Side-chain edits in a nanobody designed against an Arthrobacter HPt domain-containing protein

The target was an HPt domain-containing protein from Arthrobacter: MQVLPLVDLAVLSELESQLNDPLPAKAFAGDYVAGFPERQLRLRDSVGGRDLPAALDAALSLRNASTMVGAARLAGLATDVLAAVGAADLETLRRLLPLVERCGLETVEDLRSGYLADAVIRLPQDRGGVSR

The starting binder was a nanobody, numbered sequentially along its chain: EVQLVESGGGLVQAGGSLRLSCAASGRTDSINLMGWFRQAPGKERTFVARIIWNSGSIYYADSVKGRFTISRDNAKNTVYLQMNSLKPEDTAIYYCAAYGLDSSGRIKLYWGQGTQVTVSS

All structures and outcomes were computed rather than measured, with each effect judged by comparing predicted interfaces.

The first variant carried p.Tyr99Glu in the binder's CDR3. The tyrosine lay against the target's Leu15, Phe28 and Met68 and made a hydrogen bond to the Met68 backbone. After this edit, the binder showed a large loss in predicted affinity relative to the starting design, which remained the current lead. The complex could no longer be modelled with confidence, so the new contacts were unknown. A short, negatively charged side chain was probably a poor match for these hydrophobic helical residues, where it would have to give up water with little in return.

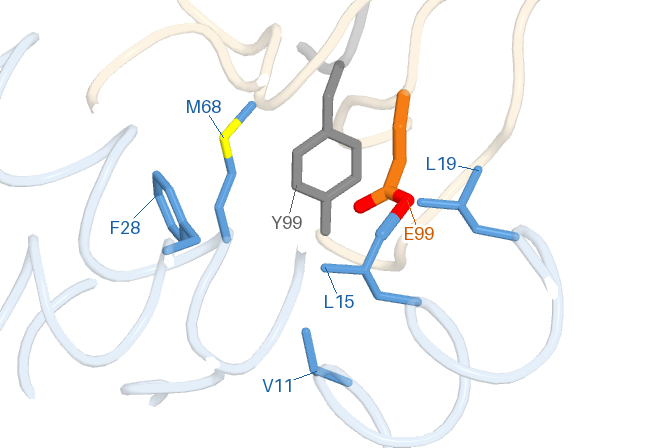
The binder's p.Tyr99Glu edit beside target Leu15, Phe28 and Met68, with the old side chain gray, the new one orange and target residues blue. Each close-up shows one of several predicted models, with close polar atoms joined by dashes; the text follows the consensus of the predictions, so the two can differ.

Also in CDR3, p.Ile107Pro replaced an isoleucine that touched the target's Val11, Thr67 and Met68. The prediction called this variant better, and it became the current lead. Proline kept only the Thr67 contact, so added packing could not explain the gain. Its ring restricts the backbone and may have held the loop in a shape suited to the target.

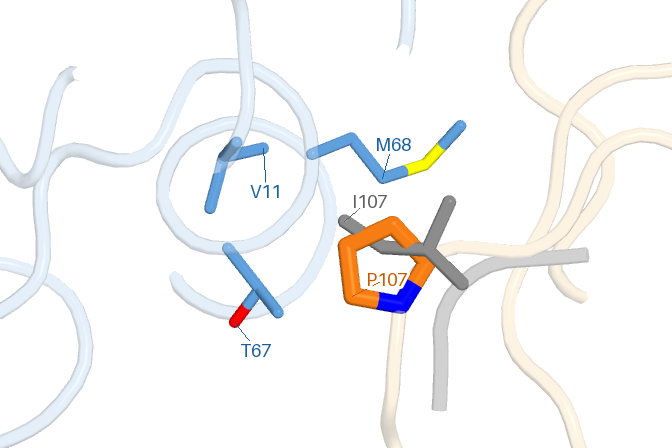
The p.Ile107Pro edit with target Val11, Thr67 and Met68.

In CDR2, p.Asn54Tyr enlarged a residue that only grazed the target's Arg39 and Ser61. This change did not appreciably alter the binder's predicted affinity, and it was not kept. The tyrosine rested against Arg39. Aromatic rings can pair well with arginine, but this contact was perhaps too peripheral to matter.

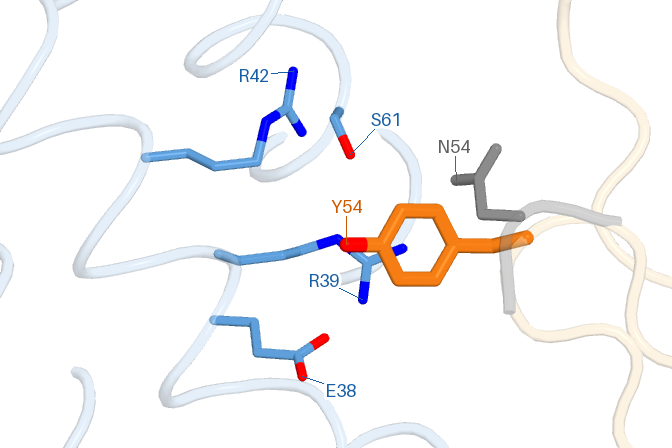
The p.Asn54Tyr edit with target residues including Arg39 and Ser61.

The edit p.Ile58Pro altered another CDR2 residue, one in faint contact with the target's Asp126. In the modelled complex, this variant was affinity-neutral, and the current lead stood. Proline found no consistent partner, and the binder's neighbouring Tyr59 lost its contact with target Pro24. Neither contact appeared to contribute much in this design.

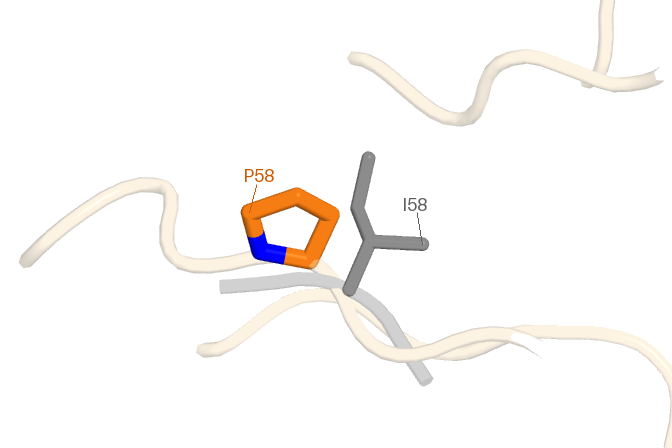
The p.Ile58Pro edit, with no target residue near enough to be drawn.

In CDR1, p.Leu33Met exchanged a leucine that sat against the target's Phe28. Predicted affinity improved, and the variant became the current lead, now carrying both Met33 and Pro107. Methionine touched the same phenylalanine, so the contacts alone did not explain the difference. Its flexible, unbranched chain and polarizable sulfur may have fitted the aromatic ring more closely.

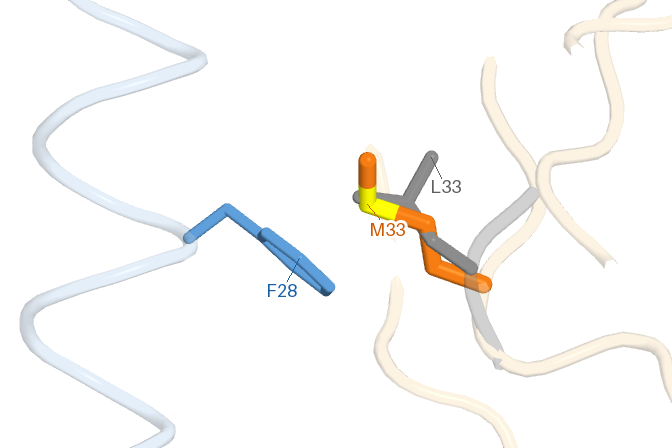
The p.Leu33Met edit with target Phe28.

The next variant, p.Pro107Gly, removed the CDR3 ring that lay against the target's Thr67. The binder then showed a loss in computed affinity relative to the current lead, so proline stayed. Glycine lost the Thr67 contact and merely brushed target Met68. With no side chain and much more backbone freedom, it probably gave up both packing and control of the loop's shape.

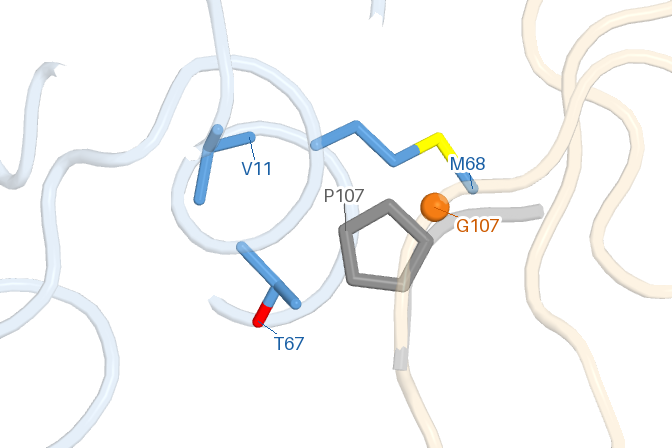
The p.Pro107Gly edit with target Val11, Thr67 and Met68.

The edit p.Asn32Asp put a negative charge on a CDR1 residue that touched the target's Phe28 and Met68. The prediction found no real difference, and asparagine was retained. Aspartate, which has nearly the same shape, kept both contacts. Its charge was presumably exposed enough to remain in water.

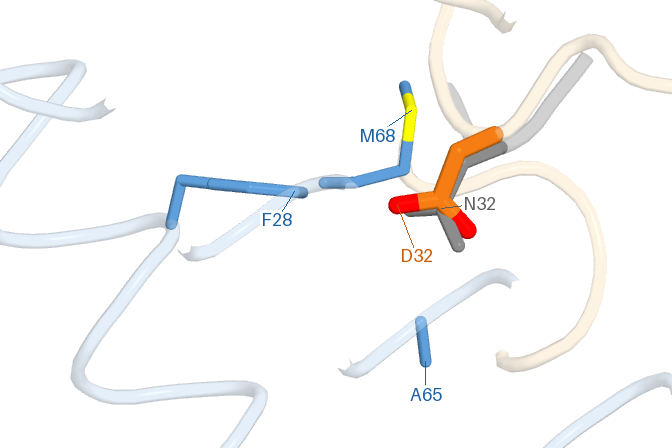
The p.Asn32Asp edit with target Phe28, Ala65 and Met68.

In CDR2, p.Ser55Gly removed the side chain of a serine with no consistent partner on the target. The change left predicted affinity essentially as it was, and it was set aside. Glycine had no partner either, so there was apparently little to gain or lose here in this pose.

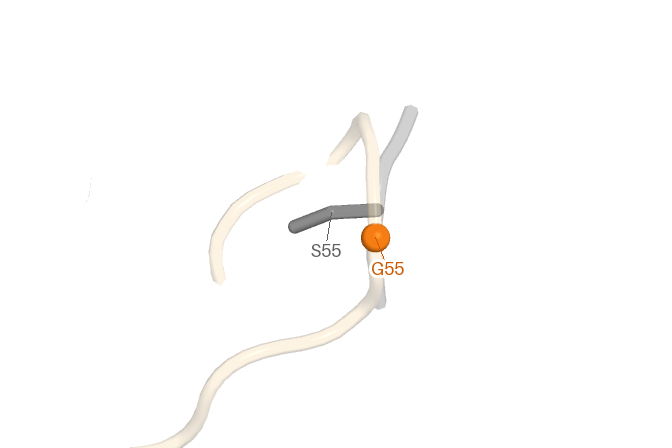
The p.Ser55Gly edit, with no target residue within drawing range.

The edit p.Ile52Val shortened a CDR2 side chain that met the target's Phe28. This variant was predicted to be affinity-neutral and did not displace the current lead. Valine still reached Phe28, which suggested that the extra carbon of isoleucine added little.

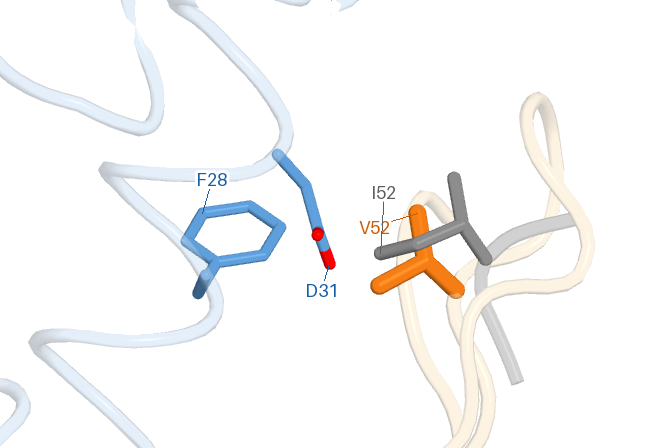
The p.Ile52Val edit with target Phe28 and Asp31.

Back in CDR3, p.Pro107Met placed a long, flexible side chain where proline touched the target's Thr67. Predicted affinity was severely compromised, and proline was again retained. No reliable arrangement of the complex emerged, so the cause could not be read from contacts. One interpretation fitted all the residues tried here: the site favored a compact side chain on a restrained backbone. Branched isoleucine offered some restraint and glycine none, while methionine may have been too long as well as too mobile.

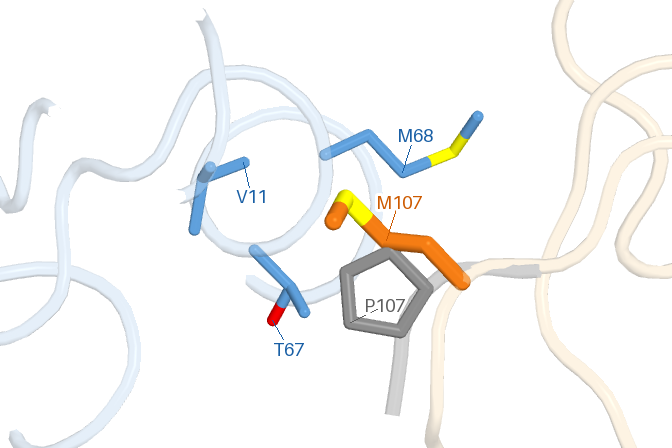
The p.Pro107Met edit with target Val11, Thr67 and Met68.

With p.Tyr99Arg, a positive side chain replaced the CDR3 tyrosine that touched the target's Leu15, Phe28 and Met68 and bonded to the Met68 backbone. The binder showed about the same predicted affinity as the current lead, which was kept. Arginine lost Phe28 but preserved the other contacts, including the hydrogen bond. Elsewhere, binder Leu101 parted from target Asn64, binder Phe47 met target Leu19, and the backbone of binder Arg45 formed a hydrogen bond with target Asn20. Unlike glutamate, arginine has a long aliphatic stem and a tip that donates hydrogen bonds, which probably let it do much of tyrosine's work.

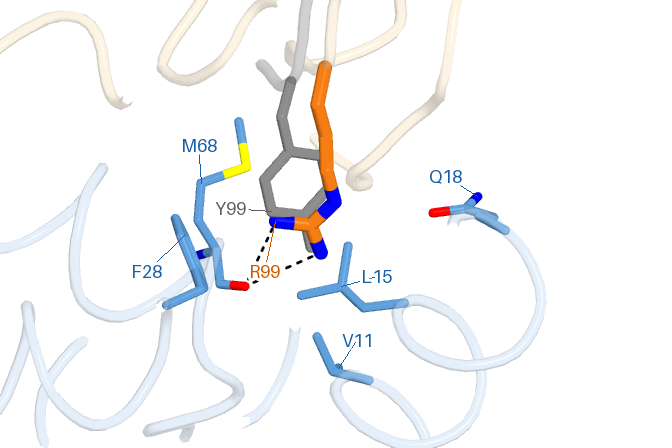
The p.Tyr99Arg edit with target residues including Leu15, Phe28 and Met68.

The edit p.Ile52Ser made the CDR2 residue lying against the target's Phe28 small and polar. The computed comparison showed no clear difference, and isoleucine stayed. Serine lost Phe28 and came only lightly into contact with target Asp31. Together with the valine result, this suggested that the packing at position 52 was dispensable, perhaps because other binder residues also covered Phe28.

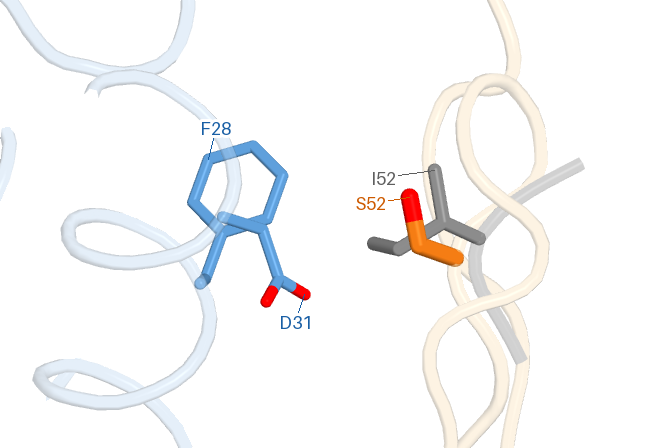
The p.Ile52Ser edit with target Phe28 and Asp31.

The edit p.Tyr99Leu put a purely hydrophobic residue in place of the tyrosine that spanned the target's Leu15, Phe28 and Met68 and bonded to the Met68 backbone. This change decreased the binder's predicted affinity and was dropped. Leucine kept Phe28 and Met68 but lost both Leu15 and the hydrogen bond. Binder Leu101 also lost target Asn64, although that had happened with arginine at no net cost. The likely requirement at position 99 was therefore reach plus a hydrogen-bond donor, which tyrosine and arginine supplied and leucine and glutamate did not.

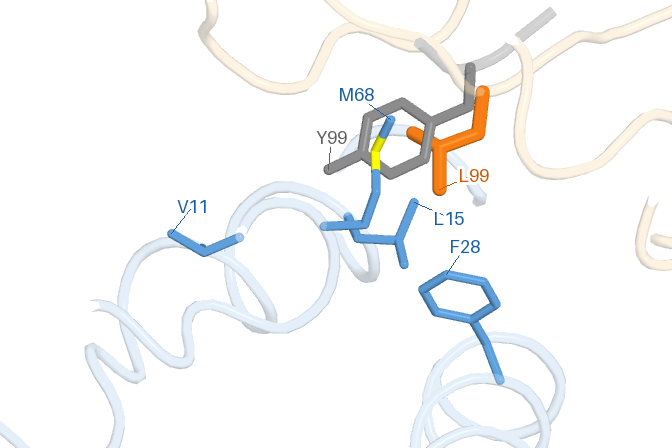
The p.Tyr99Leu edit with target Val11, Leu15, Phe28 and Met68.

Further along CDR3, p.Leu109Pro replaced a leucine in contact with the target's Gln18 and Leu19. In the modelled complex, this variant reduced affinity, so leucine was kept. Proline touched Gln18 but not Leu19, and the hydrogen bond from binder Tyr99 to the target's Met68 backbone disappeared. The ring probably both removed hydrophobic contact and distorted the loop, so the restraint that seemed to suit position 107 did not transfer to a site two residues away.

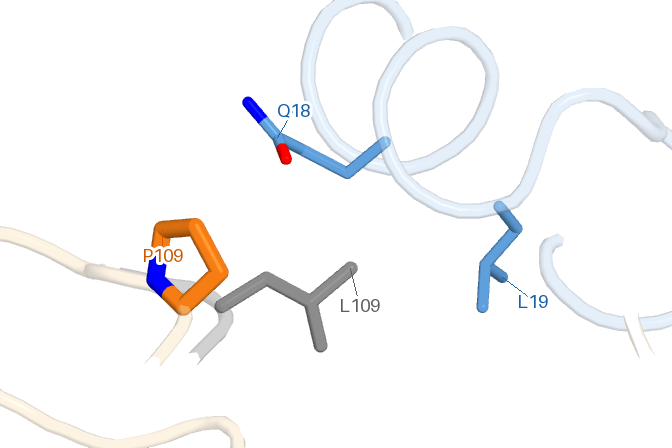
The p.Leu109Pro edit with target Gln18 and Leu19.

In CDR1, p.Ser30Leu enlarged a serine that just skimmed the target's Met68. Predicted affinity was essentially unaltered, and the edit was not carried forward. Leucine made no lasting contact with the target, so its added hydrophobic surface presumably went unused.

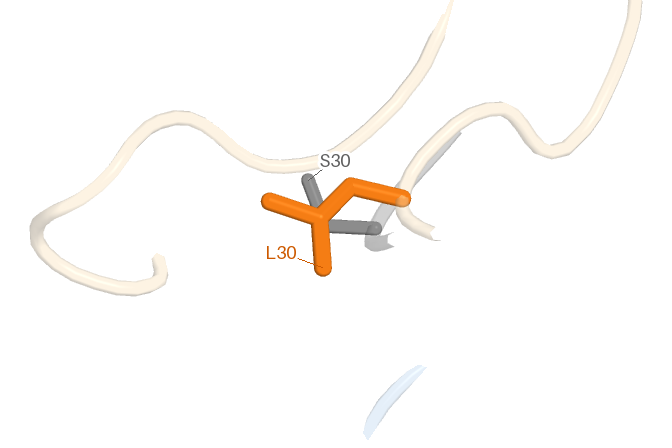
The p.Ser30Leu edit, with no target residue close enough to appear.

The edit p.Asn32Arg introduced a long, positive side chain where the CDR1 asparagine touched the target's Phe28 and Met68. Afterwards the binder was roughly level with the current lead in predicted affinity, and the lead was unchanged. Arginine kept both contacts but came near the like charge of target Arg39, and the binder settled in a different position. Binder Arg45 gained a backbone hydrogen bond to target Asn20, binder Pro107 reached target Val11, and the salt bridge between binder Arg50 and target Asp31 was lost. These changes may have offset one another, or each may have mattered little.

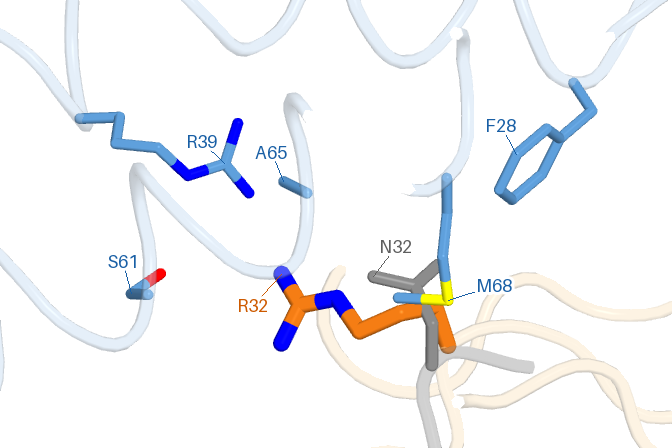
The p.Asn32Arg edit with target residues including Phe28, Arg39 and Met68.

At the same site, p.Asn32Phe substituted an aromatic ring for the asparagine beside the target's Phe28 and Met68. The prediction again called it no different, and asparagine remained. Phenylalanine kept both partners and added target Asn64 and Ala65, yet the broader contact brought no clear benefit. With acidic, basic and aromatic residues all tolerated, position 32 appeared to be a permissive edge of the interface.

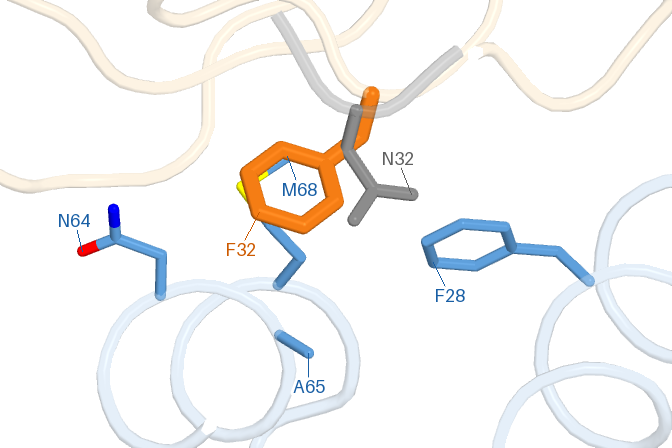
The p.Asn32Phe edit with target Phe28, Asn64, Ala65 and Met68.

In CDR2, p.Arg50Ile replaced an arginine that formed a salt bridge with the target's Asp31. This change greatly increased the binder's predicted affinity, and the variant became the current lead. Isoleucine lay against target Pro24, and the binder repositioned. Its framework residue Phe47 gained contacts with target Asp21 and Leu23, and its Arg45 backbone formed a hydrogen bond with target Asn20. That bond had also appeared in two neutral variants, so it was unlikely to explain the gain alone. More probably, a compact hydrophobic residue let the framework seat better around Pro24, while the salt bridge had not repaid the cost of accommodating a long, charged side chain.

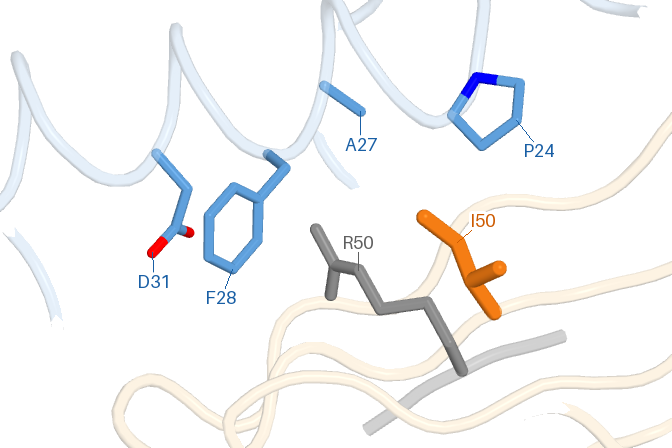
The p.Arg50Ile edit with target Pro24, Ala27, Phe28 and Asp31.

The best design overall combined p.Leu33Met, p.Arg50Ile and p.Ile107Pro. Its interface was modelled with confidence, and it was predicted to bind far better than the starting design. Its sequence was: EVQLVESGGGLVQAGGSLRLSCAASGRTDSINMMGWFRQAPGKERTFVAIIIWNSGSIYYADSVKGRFTISRDNAKNTVYLQMNSLKPEDTAIYYCAAYGLDSSGRPKLYWGQGTQVTVSS

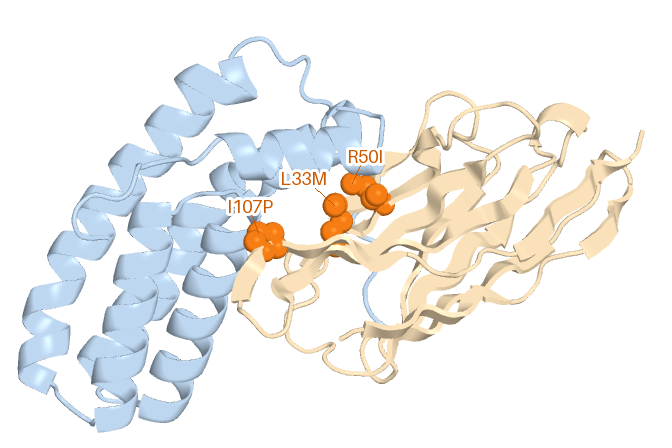
The whole final complex, with the target pale blue, the binder pale orange and the side chains that differ from the start shown as orange spheres.

Taken together, the predictions favored a binder that covered the target's hydrophobic helical residues with well-fitted side chains. At binder position 99, they favored a long hydrogen-bond donor, tyrosine or arginine, that reached target Leu15 and the Met68 backbone. Proline was preferred at 107 beside target Thr67, leucine over proline at 109 against target Gln18 and Leu19, and methionine over leucine at 33 against target Phe28. At 50, they strongly favored hydrophobic isoleucine against target Pro24 over an arginine paired with Asp31.

In the final model, the binder's framework residues Phe37, Glu44, Arg45, Phe47 and Trp111 also covered the target stretch from Leu19 to Pro24, while CDR2 and nearby framework met the target's C-terminal tail. No edit tested those framework contacts directly. Binder positions 30, 32, 52, 54, 55 and 58 tolerated the edits tried without predicted gain, though all were tested before Ile50 moved the binder. The predictions argued against glutamate or leucine at 99, glycine or methionine at 107 and proline at 109, and against assuming that a salt bridge or a broader contact would by itself make a better binder.